# Shaping a nanobody against a Rhizobium response regulator

The surface this nanobody covers combines a helix bearing aromatic side chains, the edge of a β-strand, and a proline-containing loop. It belongs to an RpfG family response regulator and c-di-GMP phosphodiesterase from Rhizobium. All structures and binding effects described here are computed, not measured.

The target, possibly one domain of the protein: MSKEHSEQPVVLVVEDEYLLAFDLADSLGDRDLIVLGPAPTIAQALSLIAETDEIDCAILDVSIKGEMVFPVAEALSERGIPFVFTTGYEKSVFGERFSDIEVYSKPLDIERVTTEISTLAHDHCVKRGHA

The starting nanobody: EVQLVESGGGLVQPGGSLRLSCAASGFDLSKDLMSWVRQAPGKGLEWVATIYGEEGETDYVDSVQGRFTISRDNAKKSLYLQMNSLRAEDTAVYYCARFPLSKDVSEDNTYKRGQGTLVTVSS

Predicted complex (target, then binder):
């Protein structure tokens, strides 16, 4: 496996179900992605976004401790960071906002989700390293 | 190099107590999210408890609430799980796990899990 630091994309995980976060982290790590999180609250997620320059992609659970994750999605959008949603709810909770964002229904196909994340994260990592 | 080494497992009777320890090195555990997870024989992983944040915010799975206490000692670089009122269903291999919450992603900022320590609750 390649061990080059500059080629390891960073993925933020915003998830309050730690077992799911564990499974995601294992799969992402197997793809040589750096996992940031899980951020178990919206406040922690926003803090990480504000304080971390190098985030290449994010996986956002729609509901975190009973609150909708949309402020986190807005912060990521402002920085041009790609993301996907995971949910146990129907897509109607999104309305027109974020209608072009991929949504994965729980129970997750971990390998499918982390494959898509790897693609998005790598593409973003190349762009931010582009001279 | 992030290292996590669990210890303190053993055989204990129902209703007994046991304290697990996790020696951490290679990172500042006060800045990350630290968890205990477990795997019972023939079953998948189950999350048990997490400690995070400057003030040591904690979360527990419902089945251990009020019986288990997660704690950390930043000076000793150690994470603990105090397990009281143990039941047969608590029998499992217990793992210490670390998730980065650090602002600095330039180093070894990956998820890590130790090799585990076995707890057997049996008469």
């Amino acid at each position: 496996m390649s061990k080059e630091h500059s080629e390891q994309p960073v993925v933020l995980v915003v998830e309050d179900e730690y077992l799911l976060a564990f499974d995601l982290a294992d799969s992402l790590g197997d793809r040589d992605l750096i996992v940031l999180g899980p951020a178990p609250t919206i406040a922690q997620a926003l803090s990480l976004i504000a304080e971390t320059d190098e985030i290449d992609c994010a996986i956002l659970d729609v509901s975190i401790k009973g609150e909708m994750v949309f402020p986190v999605a807005e912060a990521l959008s402002e920085r041009g960071i790609p993301f996907v949603f995971t949910t146990g709810y129907e897509k109607s909770v999104f309305g027109e906002r974020f209608s072009d964002i991929e949504v994965y229904s729980k129970p997750l196909d971990i390998e499918r989700v982390t494959t898509e994340i790897s693609t998005l994260a790598h593409d973003h990592c190349v762009k931010r390293g582009h001279a | 190099e992030v290292q996590l080494v669990e210890s303190g497992g053993g055989l204990v009777q129902p209703g007994g107590s046991l304290r697990l320890s996790c020696a951490a090195s290679g990172f500042d555990l006060s800045k990350d999210l630290m968890s205990w997870v477990r795997q019972a024989p023939g079953k998948g992983l189950e999350w048990v408890a997490t400690i995070y944040g400057e003030e040591g915010e904690t979360d527990y799975v419902d089945s251990v609430q009020g019986r288990f206490t997660i704690s950390r000692d930043n000076a000793k670089k150690s994470l603990y799980l105090q397990m009281n009122s143990l039941r047969a269903e608590d029998t499992a291999v217990y793992y210490c796990a670390r998730f980065p919450l650090s602002k600095d992603v330039s180093e070894d900022n990956t998820y890590k899990r130790g090799q585990g320590t076995l707890v057997t609750v049996s008469s």

Numbering is sequential along each chain, not by an antibody scheme. Initially, binder L33, W47, T50 and D59 gather around target Y18, while CDR3, the third binding loop, reaches target F22, I34 and G37. Each design adds script-chosen mutations to the baseline, the best design so far.

## Design 1: P100R, V105D, T110S

In CDR3, P100 forms a backbone hydrogen bond with target G37, V105 grazes target I34, and T110 has no lasting contact. The combination is predicted to strengthen binding and becomes the baseline.

R100 keeps the backbone bond and lies against target I34 and L36. S110 touches target V35 and hydrogen-bonds to its backbone, while D105 stays free. A better grip on the strand probably explains the gain.

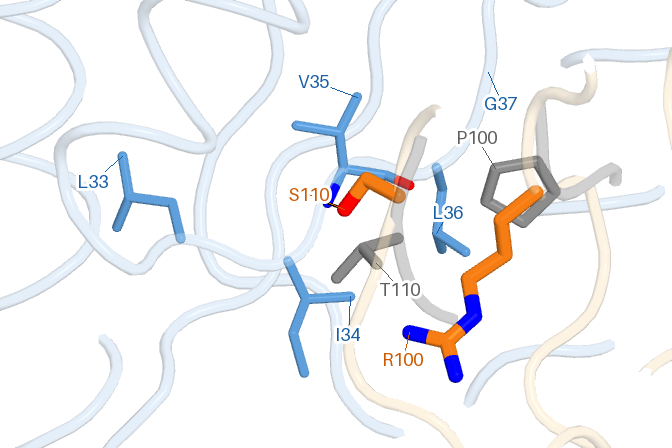
P100R and T110S beside target residues L33 to G37, with old side chains gray, new ones orange and the target blue. Each close-up shows one of several predicted models, with close polar atoms joined by dashes; a bond that most other predictions lack is treated as absent in the text.

## Design 2: R100P

Proline returns in place of the arginine resting on target I34 and L36. The result is inferior by the score, so R100 stays.

P100 only brushes target V35 and G37, and binder S110 loses its hold on V35. This single mutation shows that arginine contributes here, perhaps by both covering the strand and positioning the loop.

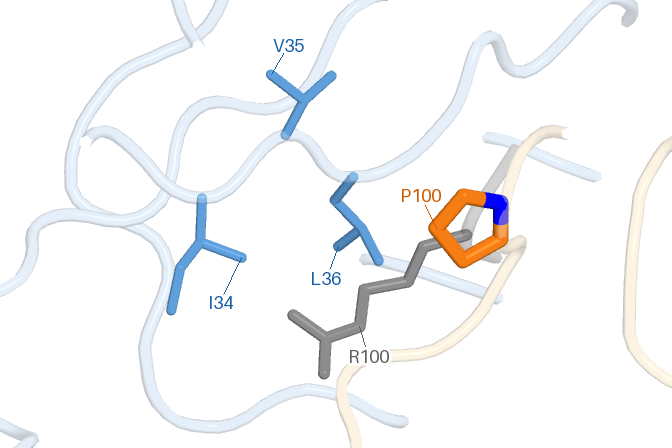
R100P beside target I34, V35 and L36.

## Design 3: S35Q, Y52R, D59P, D108E

Binder S35 grazes target F22, Y52 rests on target P40, and D108 has no regular partner. D59 hydrogen-bonds to target Y18 and forms a salt bridge with target K65. The calculation strongly disfavors the set, and it is dropped.

No reliable pose emerges. Proline cannot reproduce D59's polar interactions and may distort the backbone, but the other mutations could share the blame.

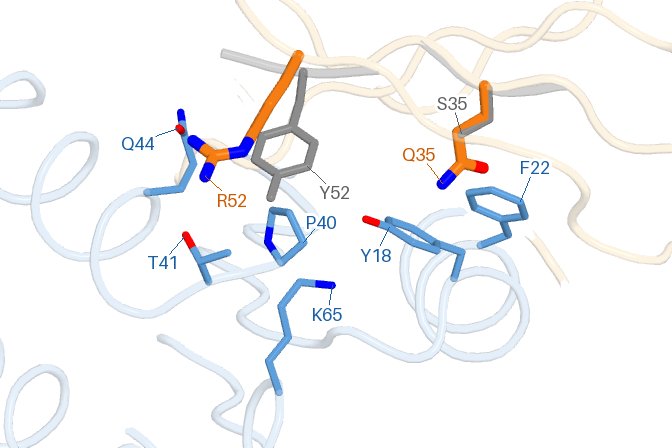
Y52R and S35Q laid onto the baseline pose, with target Y18, F22, P40 and K65.

## Design 4: L101Q

In CDR3, L101 sits against target G37, Q44 and L48. Glutamine is superior by the score and joins the baseline.

Q101 gives up L48 but keeps G37, adding hydrogen bonds to target Q44 and the backbone of P38. An amide apparently suits this spot because it engages polar groups that leucine can only cover.

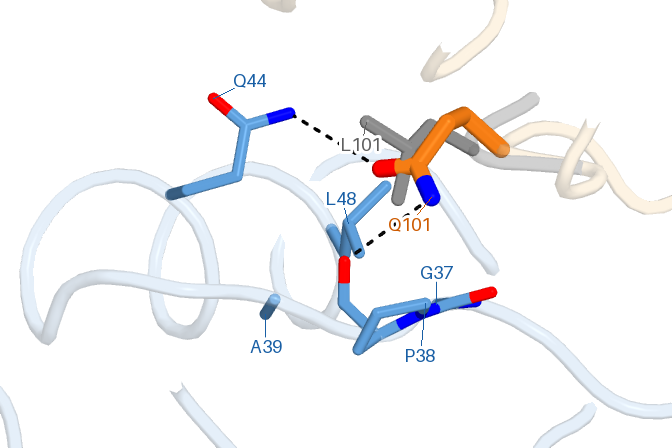
L101Q among target G37, P38, Q44 and L48.

## Design 5: S35V, T50Y, D59T

In CDR2, T50 and D59 both touch target Y18, with D59 also pairing with target K65. Binder S35 skims target F22. Binding is predicted to weaken greatly, so the baseline stands.

Y50 reaches target Y18 and P40, but T59 makes neither the hydrogen bond nor the salt bridge, and binder V35 finds no partner. Binder L33 and W47 also lose target P40 and L19, respectively. Missing polar bonds and crowding by the tyrosine are both plausible causes.

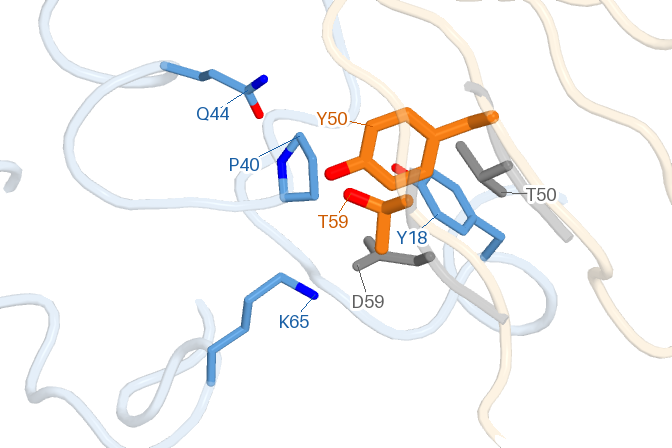
T50Y and D59T near target Y18, P40 and K65.

## Design 6: R100N

Asparagine replaces the arginine that covers target I34 and L36 and bonds to G37. This mutation is disfavored by the calculation and is not kept.

The backbone bond survives, but the packing disappears, as does binder S110's hydrogen bond to target V35. Together with the proline result, this suggests that arginine's long side chain matters beyond the backbone pairing.

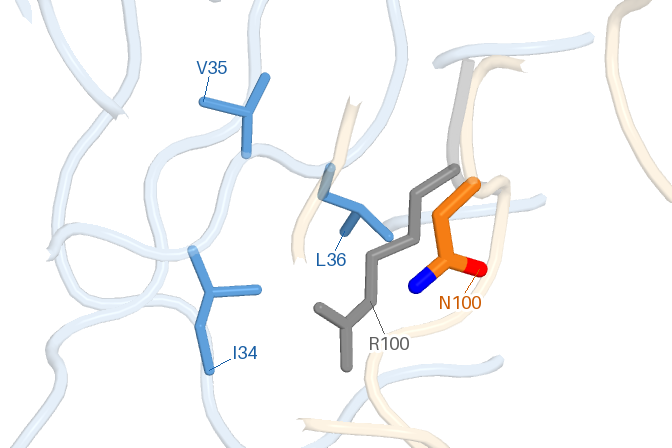
R100N next to target I34, V35 and L36.

## Design 7: R100Y, Q101M, K103L, S110M

Binder R100, Q101 and S110 hold the target from I34 to P38, while K103 touches target V10 and forms a salt bridge with E54. By the score this design is far inferior, and the baseline is unchanged.

Y100 retains only its backbone bond. Both methionines touch the target but lose their predecessors' hydrogen bonds, and L103 trades the salt bridge for packing against target V10, L36 and T52. The combined loss of polar interactions is a likely cause.

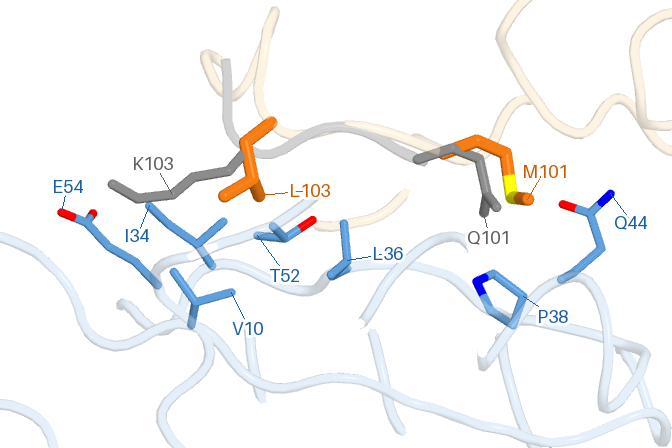
K103L and Q101M with target V10, P38, Q44, T52 and E54.

## Design 8: L33V, T50I, Y111R

Binder L33 touches target Y18 and P40, T50 meets Y18, and Y111 leans on target F22 and D26. These mutations are predicted to weaken binding sharply and are discarded.

I50 still meets Y18, but V33 only skims target P38 and R111 loses the helix. The pose shifts, breaking binder K103's salt bridge and S110's hydrogen bond. Lost packing at positions 33 and 111 may be what lets the nanobody slip.

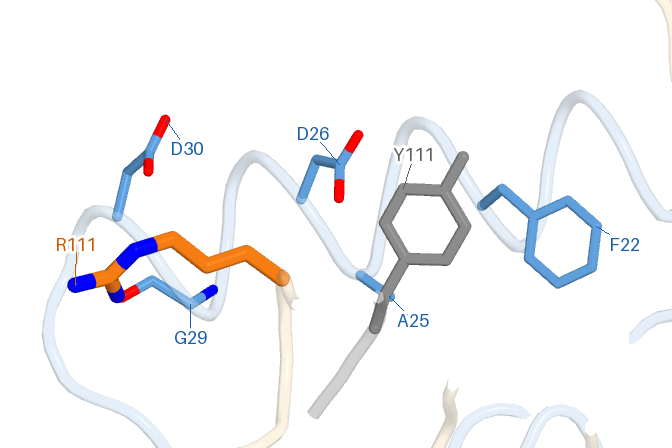
Y111R beside target F22, A25 and D26.

## Design 9: K103L, S106D, D108T, Y111I

K103 contacts target V10 and E54, Y111 contacts target F22 and D26, and binder S106 and D108 have no stable partners. The calculation favors this design, and all four mutations enter the baseline.

L103 rests on target V10 and T52, so the salt bridge is evidently dispensable. I111 keeps the tyrosine's partners and adds target A25. This packing may outweigh D106's approach to the similarly charged target E4 and some contacts lost by binder V37 and F99, though no mutation can be credited alone.

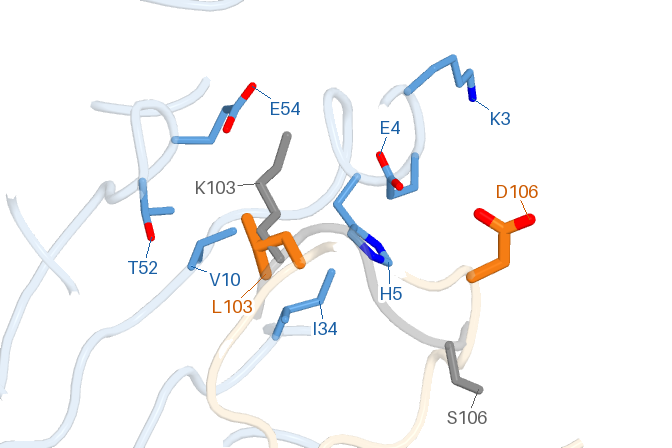
K103L and S106D near target E4, V10, T52 and E54.

## Design 10: D59L, F99E, R100Y

D59 bonds to target Y18 and K65, F99 sits against target F22 and P38, and R100 now contacts target V35 and G37. Predicted binding is much weaker, so nothing carries forward.

The nanobody cannot be placed reliably. Plausibly, the chemistry is mismatched in both directions, with leucine at a polar site and glutamate on a hydrophobic patch.

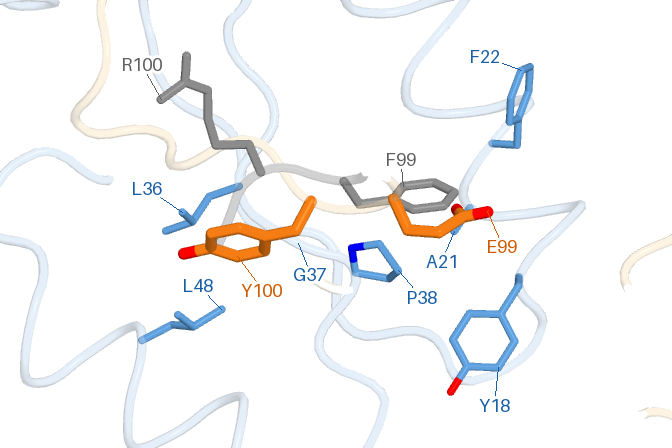
F99E and R100Y laid onto the baseline pose, with target F22, L36, G37 and P38.

## Design 11: Y52I, F99E, S110F, I111V

Binder Y52 covers target P40 and T41, F99 and I111 share target F22, and S110 bonds to target V35. The design is heavily disfavored by the calculation, and the baseline holds.

I52 keeps P40, but E99 hardly reaches the target, and F110 and V111 disengage. Binder D59 loses its polar bonds too. New packing by binder V37 and R100 does not compensate for what looks like a loosened hold on both helix and strand.

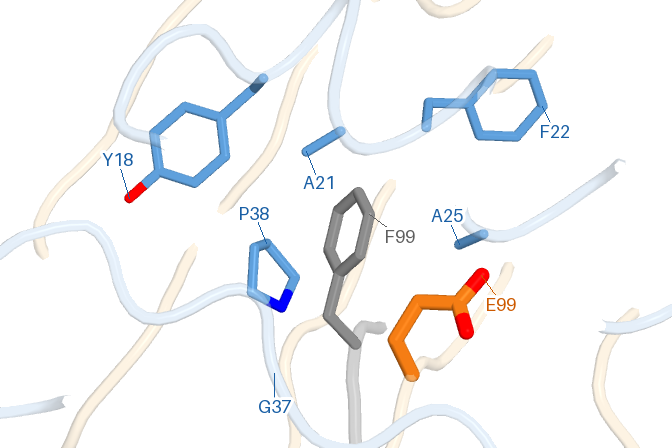
F99E among target F22, A25, G37 and P38.

## Design 12: L33K, L103K, D104N, S110I

Binder L33 lies against target Y18 and P40, L103 against target V10 and T52, and S110 against target V35. D104 has no persistent contact. The result is far inferior by the score and is set aside.

There is no dependable pose to inspect. Since earlier baselines accommodate K103, likelier culprits are the charge at position 33 and the missing hydroxyl at 110.

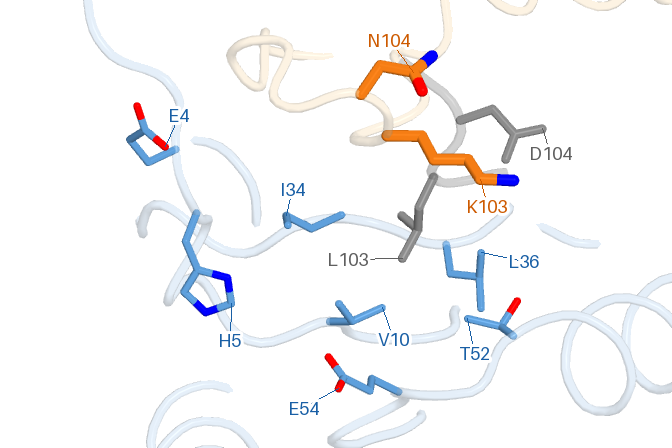
L103K and D104N with target H5, V10, T52 and E54.

## Design 13: T108D

Binder T108, which makes no sustained contact, reverts to aspartate. Predicted binding is essentially unchanged, and the baseline keeps threonine.

D108 also stays free. Elsewhere, binder R113 meets target F22 and D106 is no longer close to target E4, without clear benefit. Position 108 probably accepts either residue because neither engages the target.

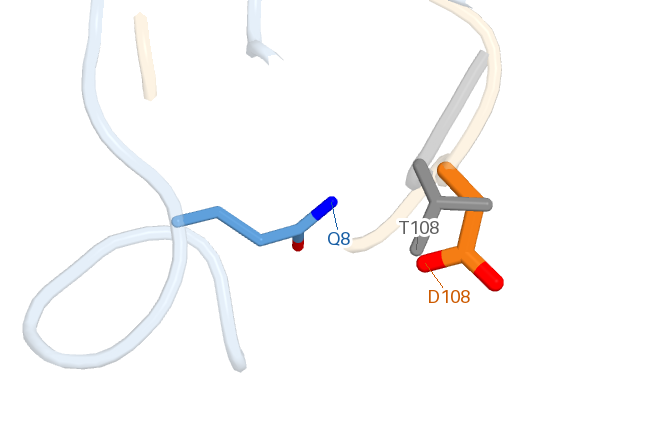
T108D with target Q8.

## Design 14: D32N, D104S, S110H

Of these binder residues, only S110 steadily touches the target, hydrogen-bonding to the backbone of V35. The calculation disfavors the trio, leaving the baseline in place.

N32 and S104 remain unengaged. H110 rests on target A25 instead of V35, and binder I111 loses target D26. Histidine may be too bulky to take serine's place at the strand edge.

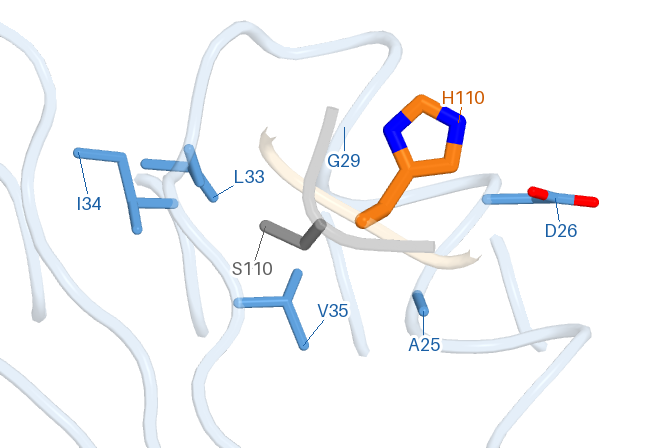
S110H near target A25, D26 and V35.

## Design 15: L33V, D104K, D105L

Binder L33 contacts target Y18 and P40, D104 is free, and D105 now has a backbone hydrogen bond with target H5. This set is predicted to weaken binding and is not adopted.

V33 only grazes the leucine's partners, and neither K104 nor L105 holds the target. Binder Q101 and I111 lose some packing, although Y52 gains target K65. As in design 8, valine seems too short, but it is never tested alone.

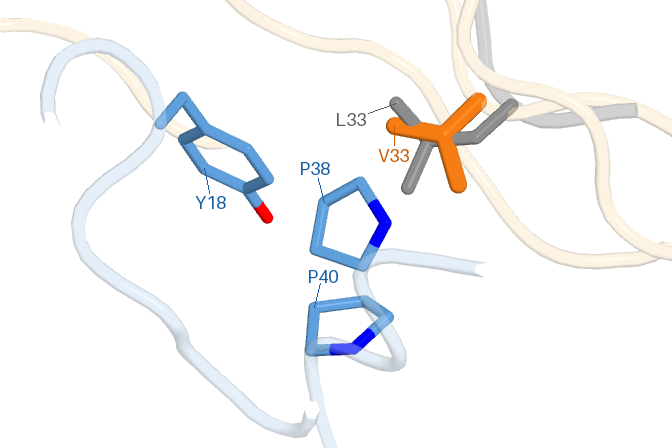
L33V beside target Y18, P38 and P40.

## What this target wants from a binder

Design 9 is the best overall, far superior to the start by the score and with a confidently predicted interface. It carries P100R, L101Q, K103L, V105D, S106D, D108T, T110S and Y111I.

Its sequence: EVQLVESGGGLVQPGGSLRLSCAASGFDLSKDLMSWVRQAPGKGLEWVATIYGEEGETDYVDSVQGRFTISRDNAKKSLYLQMNSLRAEDTAVYYCARFRQSLDDDETNSIKRGQGTLVTVSS

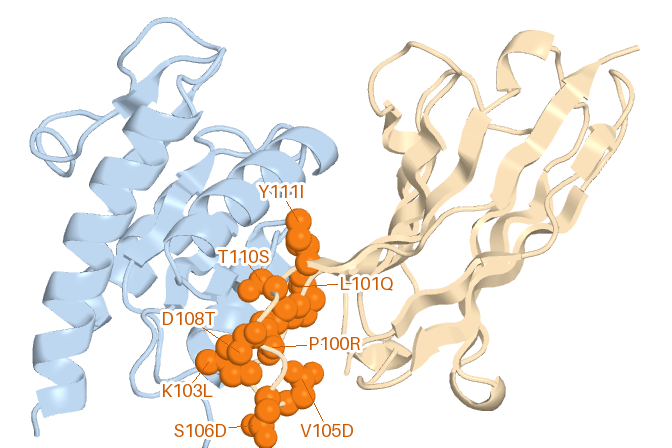
The final complex, with the target pale blue, the binder pale orange and side chains that differ from the start as orange spheres.

The predictions favor a CDR3 that hydrogen-bonds to the target's backbone from V35 to P38. Single mutations give the firmest evidence: a long arginine at binder position 100 is preferred to proline or asparagine, and glutamine at 101 to leucine. Combined mutations suggest a small hydroxyl side chain at 110.

Around those bonds, the favored designs supply hydrophobic packing. Binder L33, W47 and T50 surround target Y18, Y52 covers target P40, F99 and I111 meet target F22, and L103 rests on target V10. Binder D59 adds an acidic partner for target Y18 and K65.

The calculation disfavors designs that put charges at 33, 99 or 111, shorten L33, enlarge S110 or replace D59. Those warnings come from mutations made in groups, so each is an inference about its position.